Shaping a minibinder against a KTSC domain containing protein

A surface made of β strands asks a binder to fit greasy and aromatic side chains while also satisfying the charges and backbone groups between them. This site, on a KTSC domain containing protein, mixes tyrosines, leucines and both kinds of charge along its strands and neighboring loops. The binder was a 63-residue miniprotein with two main helices. All structures and binding outcomes here were computed, not measured.

Target sequence: MTIKVNYANGDNTTTRFNGTVQEATAYYVGKVFNIGIVSDNLQKCNSIEVVEGESEQTTHFKAREQEIKNSYLVKPQDEQYVIMQKDFYFSEVLNDYQEYWTLYRPYKTLKGAISALKKIVDQHFPEKYFTPDNSIDDFIKSMVQ

Starting binder: QPSIFTQEDKVIIYFMGKSLAFEIMDEYGKYLWKNGGDDDDYANSRKLEKELLITIDRTVHNL

In silico complex, binder last:
Amino acid sequence: MTIKVNYANGDNTTTRFNGTVQEATAYYVGKVFNIGIVSDNLQKCNSIEVVEGESEQTTHFKAREQEIKNSYLVKPQDEQYVIMQKDFYFSEVLNDYQEYWTLYRPYKTLKGAISALKKIVDQHFPEKYFTPDNSIDDFIKSMVQ
Amino acid sequence: QPSIFTQEDKVIIYFMGKSLAFEIMDEYGKYLWKNGGDDDDYANSRKLEKELLITIDRTVHNL
């Protein structure tokens, strides 16, 4: 579920919580959290609210999904399977950044390459981001040639 | 636009209707496209490839 966490100074944050409303209440309400970005800002949580809509955090990770899908691929090459990685350099000829594909690493088997690709993808997302209904196997299908 | 791909032990750059072929080796003189490199070998290869691309682009720009 997605919850809104309200703090004593009138600020709030929105976050995902994998649990019940009672578990979220026990975790947040009456507890002090550091909500500062640049410097410490210690605030007590006064309340939580269940929010059914898409959060700002959820929108961030959905944009990252597309970025990651566009940044890596697996293809066959020279009797192996290679993970290719997208990178950029500044082109003086074009006066702009140019994207290009570069070799991340070769693997002897497709299963080996897929296993490595899953590890790369997981590094860009929170723990348990992928679920049986939103699986990493389905996520990477468009990334395998 | 430039096109970059590998073939055998070479990086091939297709640019302005021409193709240029370069051999890329790590600091130990290994071709980094072949089996048996470690993670550091492949990371160094990517660094050298990018430096080569920038150098080629600058050279073409000054022609």

Each round applied replacements to the best design so far and was compared with it. Residues belong to the binder unless identified as the target's.

Round 1 tried Ile54Arg + Asp57Gln in the second helix. Ile54 lay against target Tyr89, while Asp57 hydrogen bonded to target Ser91 and the backbone of target Glu92 and Val93. The result was a large predicted loss, with no reliable binding pose. Putting a charge on a hydrophobic contact or lengthening a hydrogen-bonding side chain could each have been responsible.

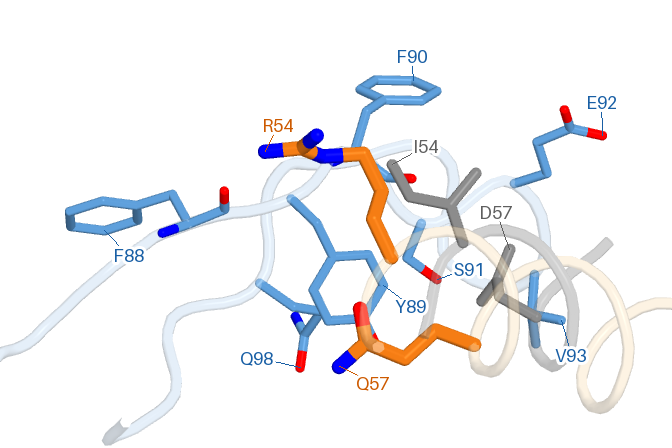
Asp57Gln + Ile54Arg overlaid on the earlier pose near target Tyr89, Ser91 and Val93, with old side chains gray, new ones orange and target residues blue. In every panel, a dashed line is a polar contact in that particular model; the discussion ignores those that don't recur across predictions.

Round 2 made the single replacement Leu53Phe, where the second helix met target Tyr89 and Tyr100. It was strongly disfavored by the calculation, which could not place the binder with confidence. A rigid ring may have been the wrong shape for the space beside the two tyrosines.

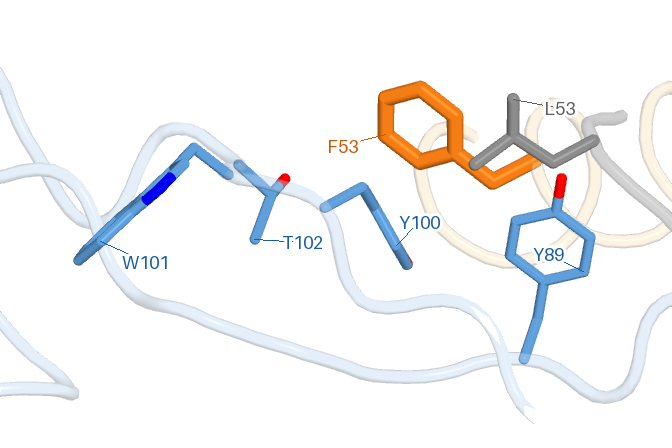
Leu53Phe overlaid on the earlier pose, with target Tyr89 and Tyr100.

Asp39Gln + Glu49Pro came in round 3. Both acids sat in the second helix, Asp39 forming a salt bridge with target Arg105 and Glu49 a hydrogen bond with target Thr102. The variant ranked far lower and had no dependable pose. Glutamine cannot form a salt bridge, and proline lacks the backbone NH that a helix needs, so either was a plausible cause.

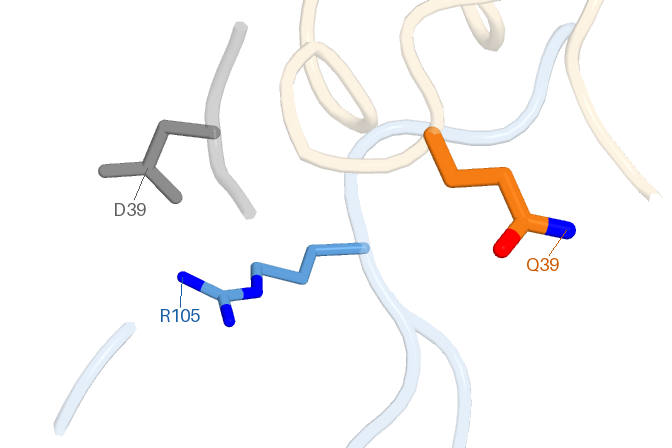
Asp39Gln overlaid on the earlier pose, with target Arg105.

Round 4 paired Ile4Pro + Arg58Gln. Ile4, in the N-terminal loop, touched target Tyr100, and Arg58, late in the second helix, formed a salt bridge with target Glu92. This too was a large predicted loss, and the binder's position became uncertain. A stiffened loop or the missing charge might explain it.

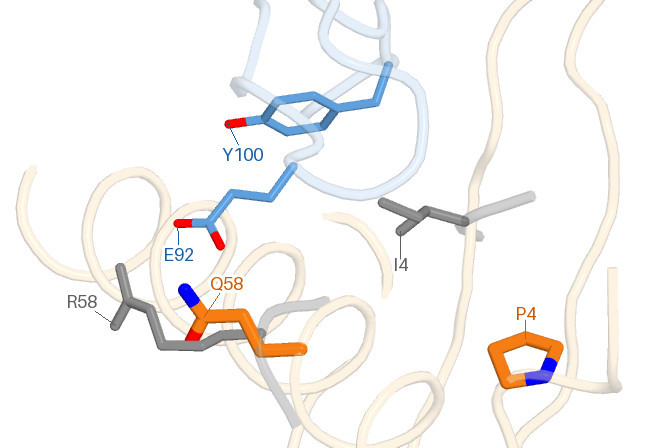
Arg58Gln + Ile4Pro, with target Glu92 and Tyr100.

Round 5 introduced Gln7Phe + Ser19Ala + His61Lys. The first two positions, in the first helix, had no lasting target contact, while His61 rested against target Glu92. The variant was predicted to bind more tightly and became the best design so far. Lys61 reached target Val93 as well as Glu92, and Phe7 and Ala19 still made no regular contact. The pose shifted, moving Ile4 from target Tyr100 to Val93, while Thr6 traded its hydrogen bond to target Gln77 for bonds to target Gln98 and Glu99. Lysine's reach or alanine's preference for helices may have helped, but neither was tested alone.

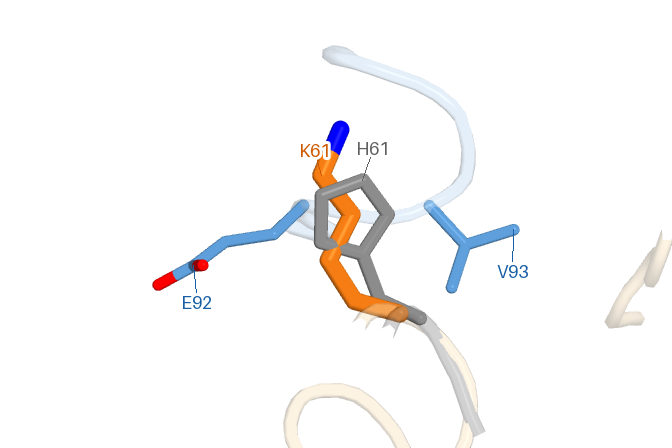
His61Lys, with target Glu92 and Val93.

In round 6 the replacements were Tyr42Pro + Leu53Ala. Tyr42, in the second helix, covered target Leu103, Arg105 and Pro106, and Leu53 still met the two target tyrosines. The design ranked far lower, with no trustworthy pose. Both replacements removed hydrophobic surface, and proline probably strained the helix too.

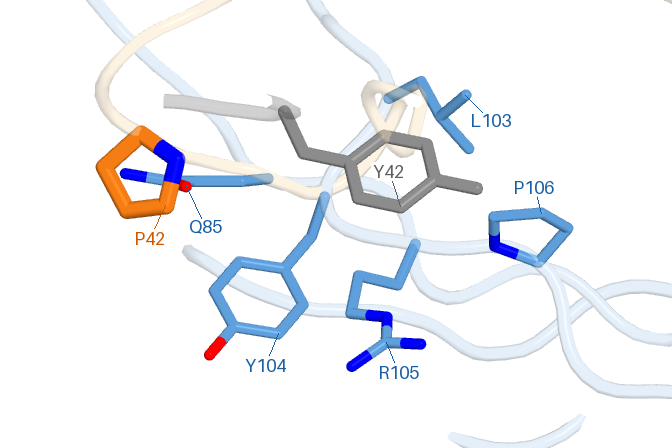
Tyr42Pro overlaid on the earlier pose, with target Leu103, Arg105 and Pro106.

Round 7 tested Phe5Tyr + Glu51Ser. Phe5, in the N-terminal loop, only grazed target Gln98, and Glu51, in the second helix, had no consistent partner on the target. The pair gave a predicted gain and was carried forward. Tyr5 lay against target Leu94, while Ser51 made no regular contact. The new packing was a plausible reason, although an indirect effect of Ser51 could not be excluded.

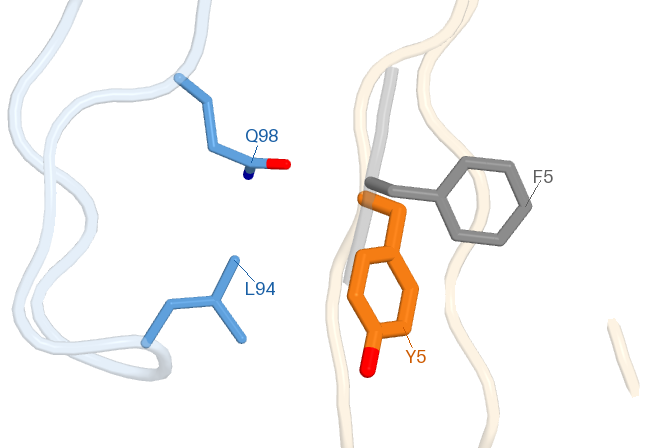
Phe5Tyr, with target Leu94 and Gln98.

Leu53Met + Arg58Met, in round 8, altered the contact with target Tyr89 and Tyr100 and the salt bridge to target Glu92. The variant was predicted to bind more weakly. Met53 still touched both tyrosines, but Met58 lost hold of the target, and a backbone hydrogen bond between Glu8 and target Trp101 disappeared. Either the lost charge or a changed fit at position 53 could have mattered.

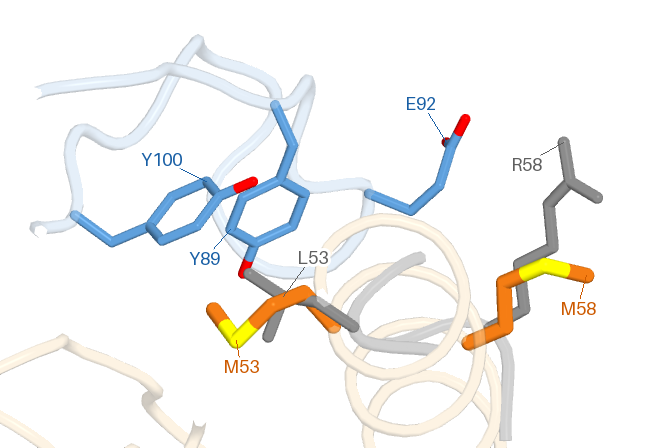
Leu53Met + Arg58Met, with target Tyr89, Glu92 and Tyr100.

Round 9 combined Glu8Met + Arg46Glu + Val60Gly. Glu8, in the first helix, made that backbone bond to target Trp101. In the second helix, Arg46 hydrogen bonded to target Gln85 and the backbone of target Leu103 and Tyr104, and Val60 touched target Val93. The combination was disfavored by the calculation. All three positions lost most or all of their contact, although Tyr14 gained hydrogen bonds to target Tyr89 and Ser91. Glutamate cannot donate hydrogen bonds to backbone carbonyls as arginine does, which probably contributed.

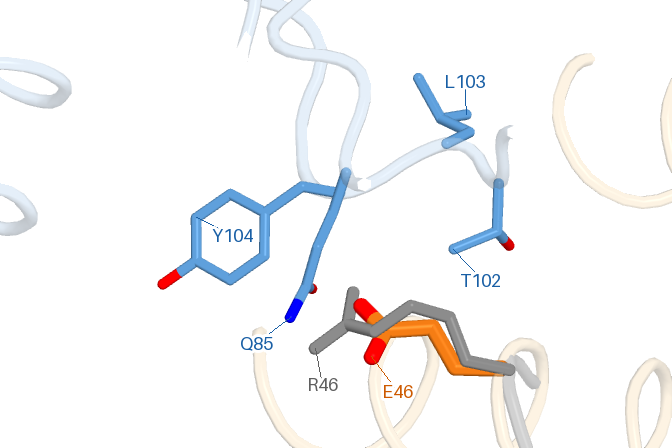
Arg46Glu, with target Gln85, Thr102, Leu103 and Tyr104.

Round 10 shortened side chains with Glu8Asp + Ile24Val + Tyr42Ser. The old residues touched, respectively, target Trp101, target Tyr100 and the target patch of Leu103, Arg105 and Pro106. A large predicted loss followed. The pose moved, Asp8 only brushed target Leu103, and Val24 and Ser42 kept no stable contact. Losing the broad tyrosine ring was a likely part of the cost.

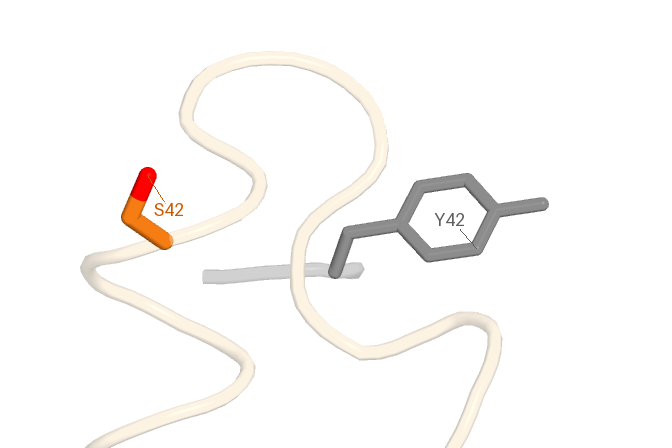
Tyr42Ser, with the old binder overlaid on the new pose and no target residue near enough to draw.

Round 11 brought Met25Arg + Asp39Glu. Met25, in the first helix, lay against target Leu103, and Asp39 paired with target Arg105. The variant ranked much lower. Glu39 kept the salt bridge, whereas Arg25 no longer held the leucine, and Ile4 and Thr6 lost contacts. This pointed toward the charge placed at a hydrophobic contact, without clearing the longer acid.

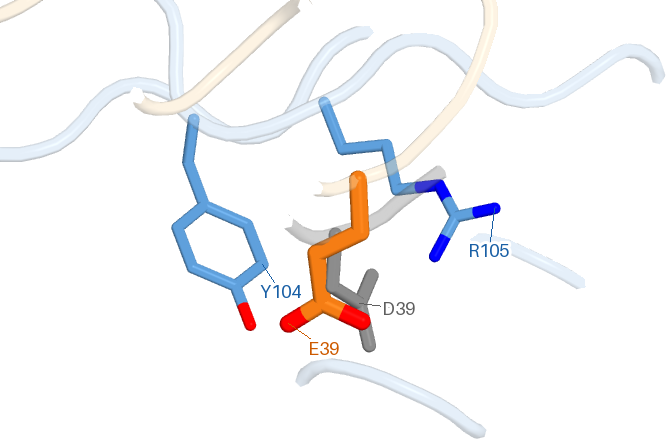
Asp39Glu, with target Tyr104 and Arg105.

Round 12 isolated Leu53Met, beside target Tyr89 and Tyr100. It was predicted to be harmful. Met53 kept only the Tyr89 contact, and the hydrogen bonds from Glu8 to target Trp101 and from Asp57 to target Tyr89 were lost. The loss in round 8 therefore did not require Arg58Met. Since phenylalanine had also fared poorly, the site seemed to want leucine's compact branched shape, beyond hydrophobicity alone.

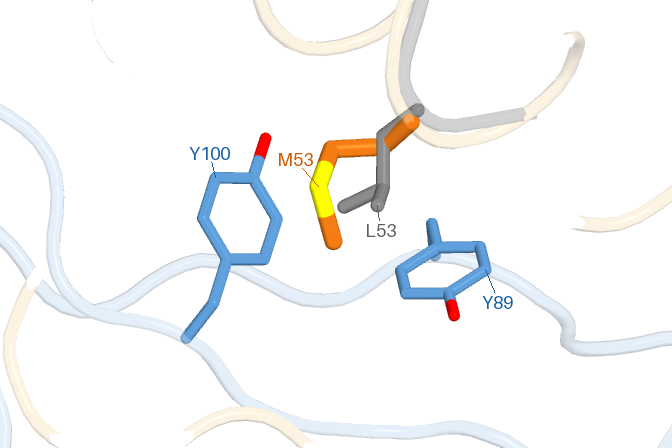
Leu53Met, with target Tyr89 and Tyr100.

Round 13 changed only Gly29Asn, at a first-helix position with no persistent target contact. It produced a large predicted gain and became the best design so far. Asn29 settled against target Leu103 and the pose shifted. Val11 now met target Leu94, and Tyr14 touched target Val93 and hydrogen bonded to target Tyr89, while Ile4 and Thr6 gave up contacts. Adding a side chain probably filled a gap and may have steadied the helix, seating more of it on the target.

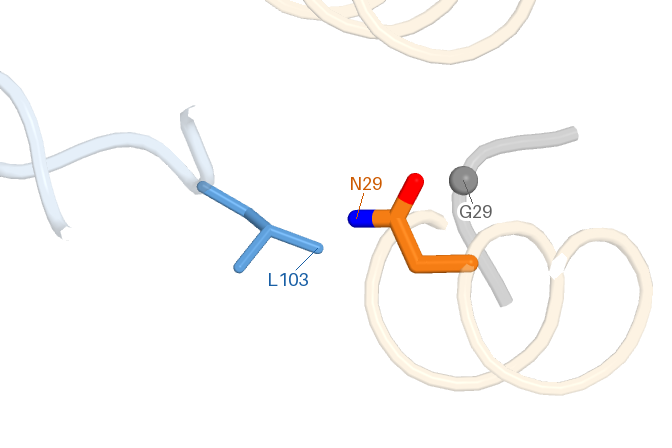
Gly29Asn, with target Leu103.

Round 14 tried Tyr14His + Asp57Gly + Val60Thr around target Val93, which all three old residues touched. Tyr14 also hydrogen bonded to target Tyr89, and Asp57 to target Ser91. Together the replacements were predicted to be harmless, but with no clear gain they were not kept. His14 bonded to both Tyr89 and Ser91 of the target, Gly57 made a backbone hydrogen bond to Val93, and Thr60 stayed against it. Histidine may have taken over part of the aspartate's job.

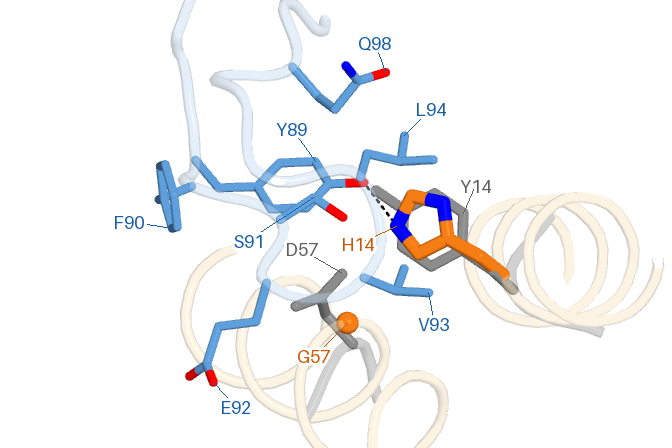
Tyr14His + Asp57Gly, with target Tyr89, Ser91, Glu92, Val93 and Leu94.

Tyr42Met + Ile54Phe + Lys61Arg made up round 15. Tyr42 covered the target's Leu103 patch, Ile54 touched target Tyr89, and Lys61 lay across target Glu92 and Val93. The variant was predicted to bind more weakly. Met42 only skimmed its patch and Phe54 lost its contact, while Arg61 formed a salt bridge with Glu92 but left Val93. The new charge pair apparently did not repay the lost packing.

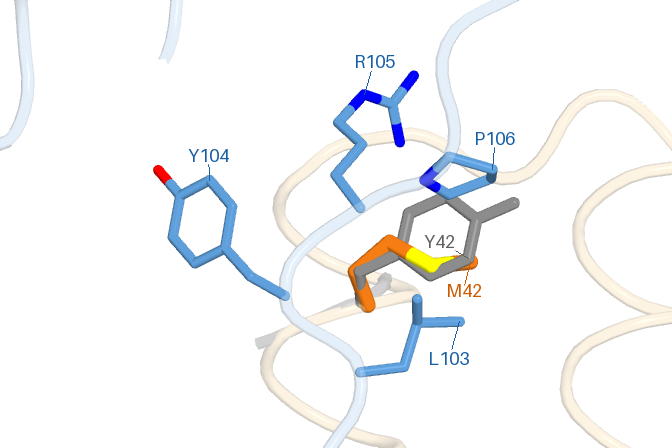
Tyr42Met, with target Leu103, Tyr104, Arg105 and Pro106.

Round 16 applied Met16Ala + Lys18Arg + Lys61His. In the first helix, Met16 had no regular target contact and Lys18 lightly touched target Tyr89 and Gln98, while Lys61 still met target Glu92 and Val93. The variant ranked about level and was not adopted. Arg18 hydrogen bonded to target Tyr89 and the backbone of target Glu99, His61 kept only Glu92, and Ala16 still had no lasting contact. Gains and losses may have cancelled, or neither mattered much.

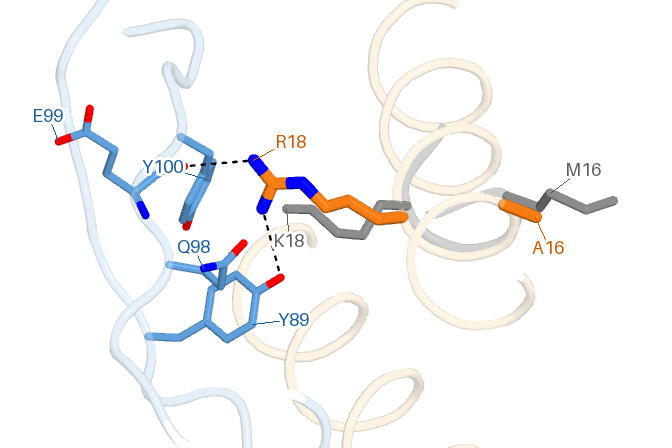
Lys18Arg + Met16Ala, with target Tyr89, Gln98, Glu99 and Tyr100.

The best design overall was that of round 13, carrying Phe5Tyr + Gln7Phe + Ser19Ala + Gly29Asn + Glu51Ser + His61Lys. It ranked far higher than the start, and its interface was predicted with confidence.

Final binder: QPSIYTFEDKVIIYFMGKALAFEIMDEYNKYLWKNGGDDDDYANSRKLEKSLLITIDRTVKNL

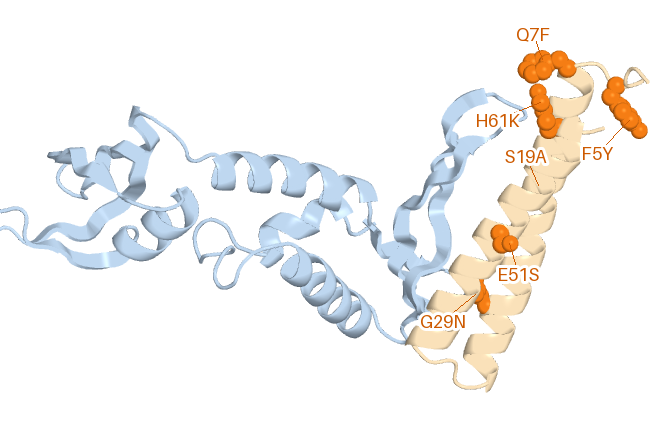
The final complex, with the target pale blue, the binder pale orange and side chains that differ from the start as orange spheres.

The predictions favored a binder that laid both helices on this target, with well-fitted packing at the center. The second helix did best with leucine at 53 against target Tyr89 and Tyr100, isoleucine at 54, and tyrosine at 42 over target Leu103, Arg105 and Pro106. Around these, Asp39 and Lys50 paired with target Arg105 and Asp87, Arg46 bonded to the target backbone, and Glu49 to target Thr102. In the first helix, asparagine at 29 was strongly favored over glycine beside target Leu103, while Val11, Tyr14 and Phe15 covered target Leu94, Phe22 met target Tyr100, and Trp33 lay over target Pro106 to Lys108. Positions 57, 60 and 61, near target Val93, accepted some changes in combination.

The clearest thing to avoid, by these predictions, was reshaping Leu53. Helical prolines, smaller residues at 42, charge reversal at 46 and arginine at the hydrophobic contacts 25 and 54 also appeared only in disfavored designs, though always alongside other replacements.